Student: The target is RNA 2',3'-cyclic phosphodiesterase from Marinobacter.

Target sequence: MQRLFFALEMPEPVREKLLRIKAPVAGARWQSDAQLHLTLLFLGNVPPETVPDISLALRELSLRQFDLHVCGLGCFGQPDTPRNLWAGVSPEAPLIALQAALKERLNHLGFSFEKRPFRPHITLARFKKQPGSVQWLLTEHGQDDFGVVPVRDFVLLQSTQGSRGSDYTVLERFPLIESP

Starting binder: QSALDEYFDSEEEREAFLRFYREDQTAGQAAAQGKDPDDFSIEKDPELFNFQLPHALDEYAQYEDEQQQ

Co-folded model of the target and the binder:
């Protein structure tokens, strides 16, 4: 079994700016440079023999490349008791369309996915119980511009457990269609 | 669930998360492997749970906000 998910990679200039948000907040578990990503679709355990079928199903994907702007901070949970802290992205419509296309193609292979609305974001930190407030981060940095991601492809990531947490390996890269 | 004690203060919160997680995880994995959803419980595959936990926490946090609207 392989532990797989689809994601967008963040370019180094964006990652550098996102890492600068790291600050002393009680209970925070900050993402490392290697862990920063935008999750498109989580698969879980996948048999290795199924991976070629996934690749084939996605070769016919006909969505165009777009630019993604990484800007602003938000959290899930209340700012005084956050569950996580994340960086926002826009426009969301191309991302929502991309995830929906992935789900549709993988449904034909027998995958089923939760129907909750997709809220694209880049997790910066997750918080233990009884966390510190992030309100001051949202006030000071809530409208920061972290840069542009040229979305030219998306990746299938394999997760393995390393000595310092999860290690991600790109199994496959799926190009999007160039704009005319 | 010692990992969940780290993130949740009460048994009620932990049980709410676990119900969400089982429903979310079970649908995708049962289909991909053709197995009973109950076979993917935390007790039966703790390594899978640890892999899924970061994304499950993010999705659950979003779900909680939607319920509090």
């Amino acid at each position: 079994m392989q532990r797989l998910f689809f994601a967008l990679e963040m370019p180094e200039p964006v990652r550098e700016k996102l890492l600068r948000i790291k600050a002393p907040v009680a209970g925070a578990r900050w993402q490392s440079d290697a862990q920063l990503h935008l999750t498109l679709l989580f698969l879980g355990n996948v048999p290795p023999e199924t991976v070629p079928d996934i690749s084939l199903a996605l070769r016919e994907l006909s969505l165009r490349q777009f630019d993604l702007h990484v800007c602003g901070l938000g959290c899930f949970g209340q700012p005084d008791t956050p569950r996580n802290l994340w960086a926002g992205v826009s426009p969301e419509a191309p991302l929502i369309a991309l995830q929906a296309a992935l789900k549709e193609r993988l449904n034909h292979l027998g995958f089923s996915f939760e129907k909750r609305p997709f809220r694209p974001h880049i997790t910066l930190a997750r918080f233990k119980k009884q966390p510190g407030s992030v309100q001051w981060l949202l006030t000071e940095h809530g409208q920061d511009d972290f840069g542009v991601v040229p979305v030219r492809d998306f990746v299938l990531l394999q997760s393995t457990q390393g000595s310092r947490g999860s290690d991600y390996t790109v199994l496959e890269r799926f190009p999007l269609i160039e704009s005319p | 669930q010692s990992a969940l004690d780290e993130y949740f203060d009460s048994e009620e919160e932990r049980e709410a998360f676990l119900r969400f997680y089982r429903e979310d995880q079970t649908a995708g994995q049962a289909a991909a492997q053709g197995k009973d959803p109950d076979d993917f419980s935390i007790e039966k595959d703790p390594e899978l749970f640890n892999f899924q936990l970061p994304h499950a926490l993010d999705e659950y946090a979003q779900y909680e906000d939607e319920q509090q609207q």

Tutor: All structures and binding outcomes here are predictions, with no experimental measurements behind them.

Student: What happens with E6L and L48V in the binder?

Tutor: Predicted binding is sharply reduced. In the starting design, E6 in helix 1 forms salt bridges with the target's R29 and K128, while L48 in helix 3 rests against target N45. Leucine cannot keep those charge pairs, and valine shortens the reach at position 48. Either could matter, but the variant cannot be placed reliably, so its contacts are unknown. The starting design remains the incumbent, our best so far.

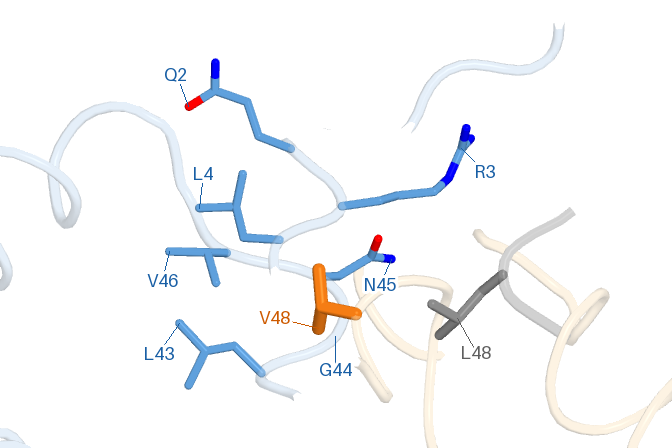
L48V overlaid on the earlier pose near target G44 and N45, with the old side chain gray, the new one orange and target residues blue. Throughout, dashed lines are the polar contacts of just the one model drawn; the text goes by what most predictions agree on, which may be fewer bonds.

Student: What about S41T, in a binder loop?

Tutor: Predicted binding is essentially unchanged. Neither serine nor the slightly bulkier threonine touches the target consistently, which may explain the tolerance despite some shifting contacts elsewhere. The mutation is not kept.

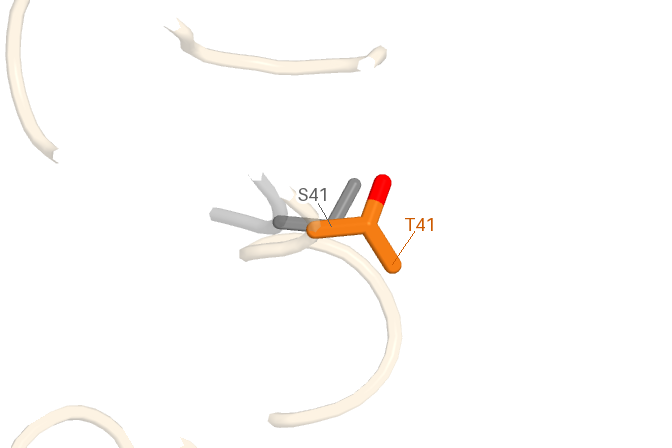
S41T, with no target residue near enough to draw.

Student: And A31R, in helix 2?

Tutor: It is predicted to boost binding, and this variant becomes the incumbent. Alanine sits against the target's F111, whereas arginine makes a hydrogen bond to neighboring S112. A long side chain with hydrogen bond donors apparently suits this target loop better than a small nonpolar one.

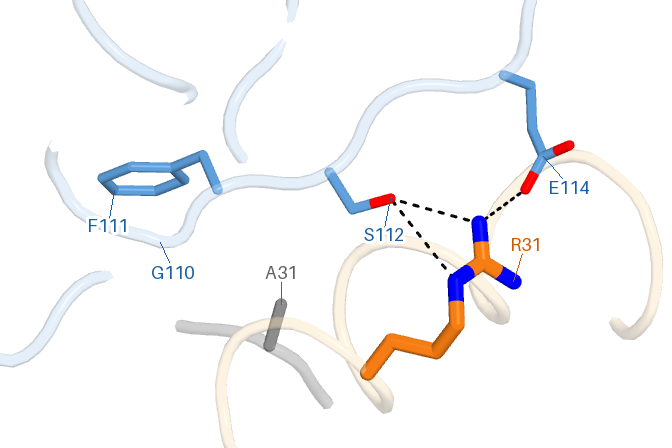
A31R beside target F111, S112 and E114.

Student: With that in place, how do D24E and D45T fare?

Tutor: They come out far behind in the prediction, with no dependable bound arrangement. In the incumbent, D24 in helix 2 pairs with target R116 while lying near the like-charged target E114, and the binder's loop residue D45 hydrogen bonds to target N45. A longer acid might worsen the repulsion, or threonine might miss the hydrogen bond, but the two effects cannot be separated.

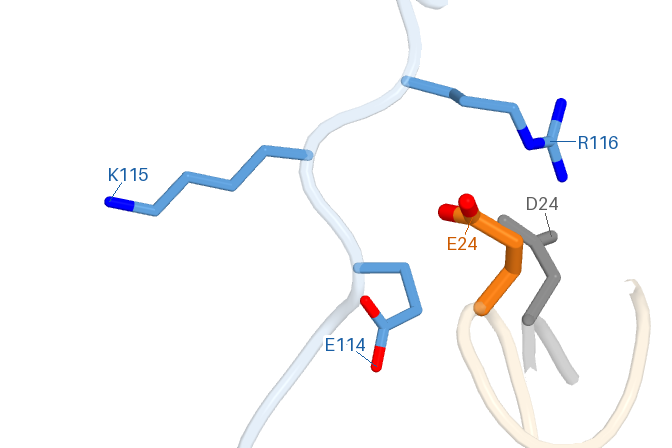
D24E superimposed on the earlier pose, with target E114, K115 and R116.

Student: What does E23V do in helix 2?

Tutor: The modelled interface deteriorates, so the incumbent stays. Glutamate and valine both only graze target E114. Elsewhere, binder F51 loses contact with target L4, while binder Q29 and Q33 gain contacts. These shifts give no clear explanation, though valine's poor fit in helices may contribute.

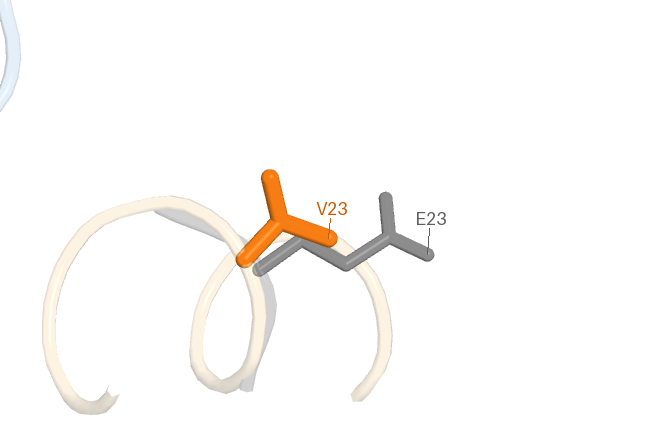
E23V, with no target residue within drawing range.

Student: Suppose the mutations are E23R and E59V?

Tutor: That pair is computed to be unfavorable. R23 finds no lasting partner. In helix 3, E59 lies against target R116 and forms a salt bridge with it, whereas valine scarcely reaches it. Losing that charge pair is a plausible cost, although position 23 may share the blame.

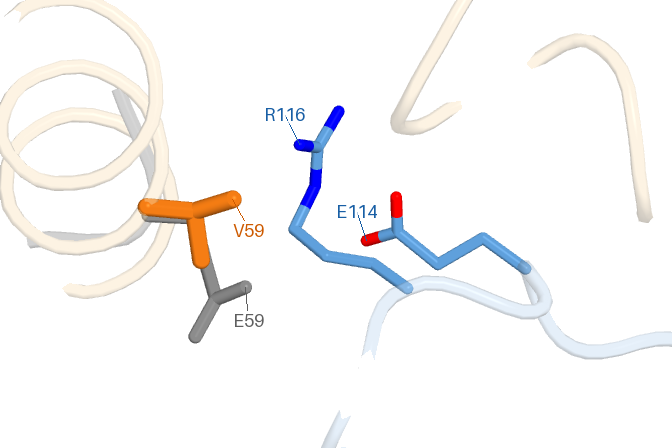
E59V near target E114 and R116.

Student: How about E6S with E64D?

Tutor: Together they are predicted to diminish binding greatly. S6 keeps the backbone hydrogen bond to target K129, but gives up glutamate's salt bridge with target R29 and its packing against target K128. In helix 3, the shorter D64 still pairs with target R83. That suggests position 6 is the larger problem, although binder F8, D9 and F51 also lose contacts.

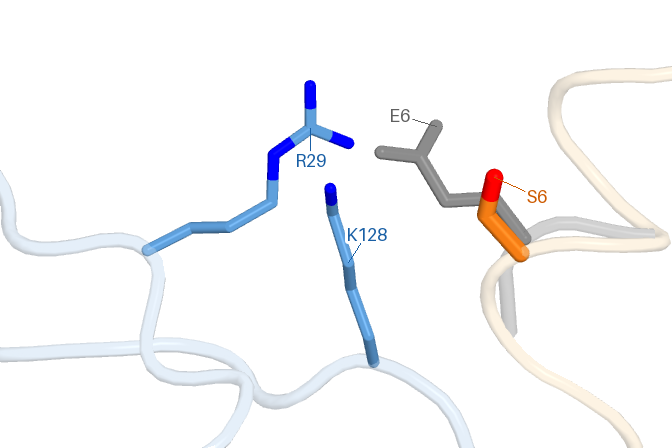
E6S beside target R29 and K128.

Student: And E6K combined with F20M?

Tutor: The modelled interface deteriorates severely, leaving the binder's placement uncertain. Lysine puts a positive charge where E6 meets the target's basic R29 and K128, which probably causes repulsion. Methionine also removes the helix 2 aromatic ring that lies against target R116. Every replacement of E6 so far accompanies a large setback, though always alongside another mutation.

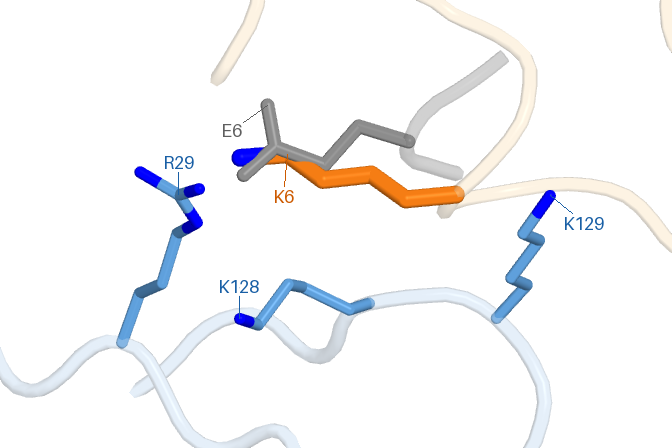
E6K overlaid on the earlier pose, with target R29, K128 and K129.

Student: What comes of E47D and P54K, both in helix 3?

Tutor: Predicted binding is much reduced, and no trustworthy pose emerges. The incumbent's E47 forms a salt bridge with target R3, while its P54 nestles against target R126 and hydrogen bonds to it through the backbone. Aspartate may be too short for its partner, and lysine may repel R126.

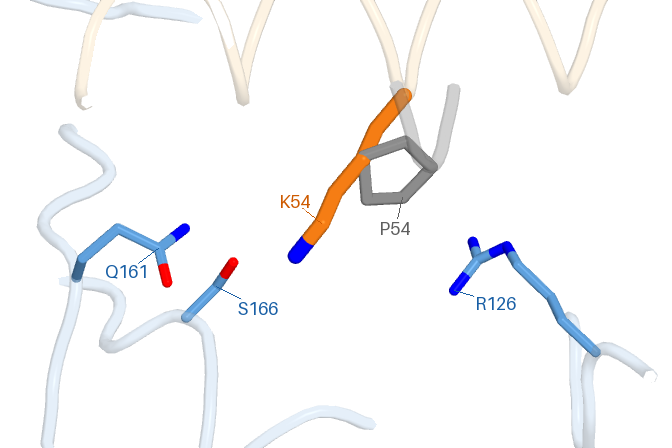
P54K mapped onto the earlier pose, near target R126, Q161 and S166.

Student: What about F8N alone?

Tutor: It is computed to be strongly unfavorable. F8, in the loop after helix 1, leans on target R83, but with asparagine there the binder has no reliable placement. An aromatic ring offers arginine a broad surface that a small amide lacks, so this packing probably helps seat the binder.

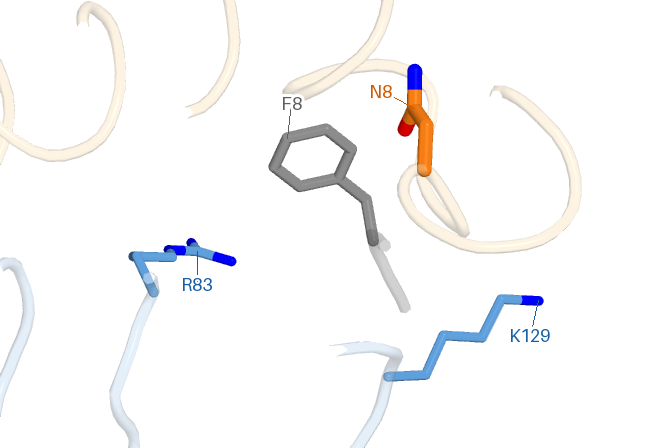
F8N with target R83 and K129.

Student: How does the variant with T26V and D65F do?

Tutor: It comes out ahead in the prediction, and both mutations join A31R in the incumbent. Position 26 in helix 2 has no persistent target contact before or after. Near the end of helix 3, D65 touches target F76 and hydrogen bonds to the backbone of target G77. Phenylalanine keeps only the F76 contact. Packing between aromatic rings may outweigh the lost bond and the contacts lost elsewhere, but T26V could contribute too.

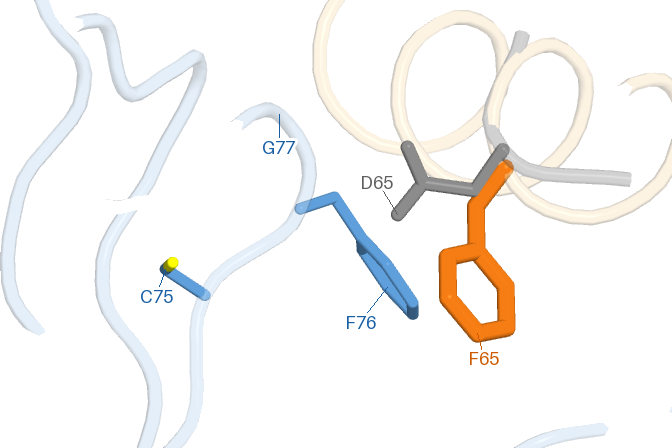
D65F beside target C75, F76 and G77.

Student: What if A27E and P54E are added?

Tutor: They are predicted to diminish binding and are dropped. In helix 2, A27 brushes target E114, while E27 has no stable contact. E54 keeps proline's interactions with target R126 and adds a salt bridge, and binder Q25 and H55 gain hydrogen bonds to target E114. The contacts therefore don't explain the decline, although placing another acid near E114 might be costly.

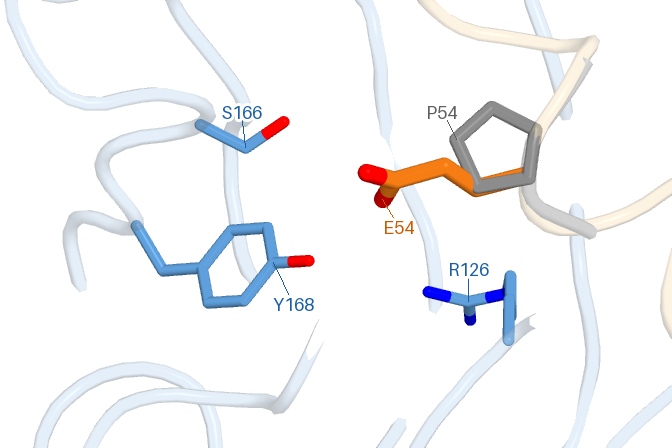
P54E with target R126, S166 and Y168.

Student: And H55R, in helix 3?

Tutor: This variant falls far behind in the prediction. Histidine and arginine both rest on target F42. Binder Q62 loses its hydrogen bond to the backbone of target P117, while binder A32 regains contact with target F111. Those modest changes don't readily account for so large a drop.

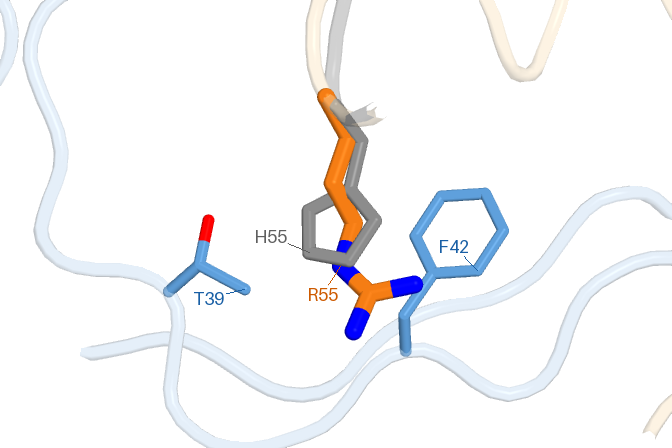
H55R beside target T39 and F42.

Student: What about H55R together with Q25I?

Tutor: Predicted binding is improved, making this the new incumbent. R55 again rests on target F42, and position 25 in helix 2 goes from skimming target R116 to skimming target E114. Elsewhere, the backbone of binder A27 gains a hydrogen bond to E114, binder D45 regains its bond to target N45, and binder L48 meets target G44. Binder D24 loses its salt bridge with R116. Since H55R alone does so poorly, Q25I makes the difference in this setting, perhaps by adjusting how the helices sit. Its effect without H55R is unknown.

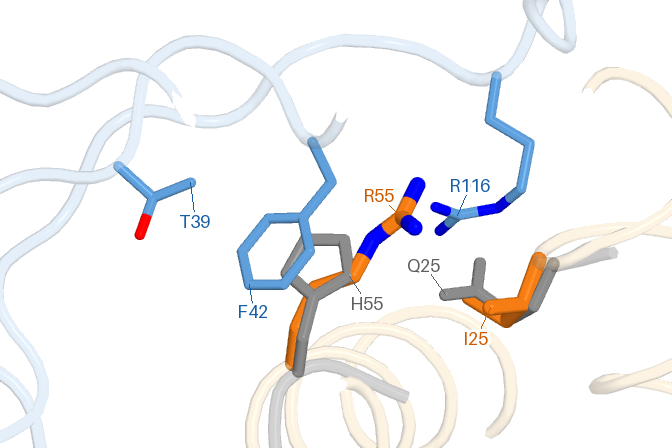
H55R and Q25I with target T39, F42 and R116.

Student: What do D24N and R31Q do, both in helix 2?

Tutor: Predicted binding stays about level, so the incumbent is retained. N24 lies against target R116 just as aspartate does, while Q31 trades arginine's hydrogen bond to target S112 for a glancing touch. Neither the charge at 24 nor that bond seems essential here, though the mutations could offset each other.

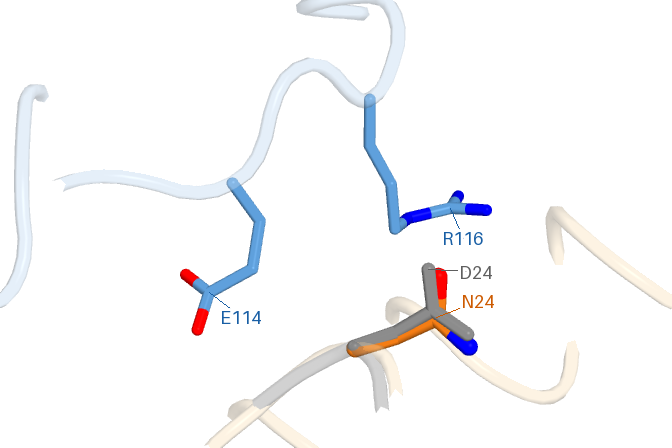
D24N near target E114 and R116.

Student: Which design is best overall?

Tutor: The one carrying Q25I, T26V, A31R, H55R and D65F. It comes out far ahead of the start in the prediction, with a confidently modelled interface.

Final binder: QSALDEYFDSEEEREAFLRFYREDIVAGQARAQGKDPDDFSIEKDPELFNFQLPRALDEYAQYEFEQQQ

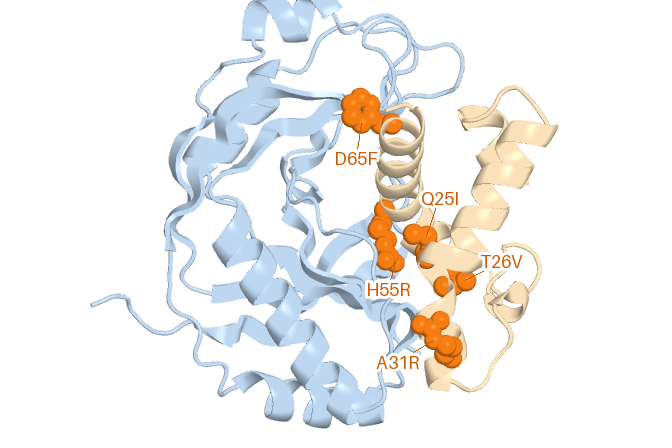
The final complex, with the target pale blue, the binder pale orange and side chains that differ from the start as orange spheres.

Student: So what does this target want from a binder?

Tutor: The predictions favor acidic side chains facing its arginines. Binder E6 pairs with target R29, E13 and E64 with target R83, E47 with target R3, D58 with target R126, E59 with target R116, and E66 with target R119.

They also favor aromatic packing. Binder F8 against target R83 has the most direct support. Binder F20 covers target R116, F65 meets target F76, and F51, which is never varied, lies across target strands around F5 and F42. At binder position 31, an arginine reaching target S112 is preferred to alanine, and glutamine appears tolerable alongside D24N.

The predictions argue against trading the ring at binder position 8 for a small amide, and against valine at 23. Less directly, the paired mutations warn against removing the acids at 6 and 59 or replacing the proline at 54. Arginine at 55 is favored only alongside isoleucine at 25, so a side chain has to be judged in the context of the whole binder.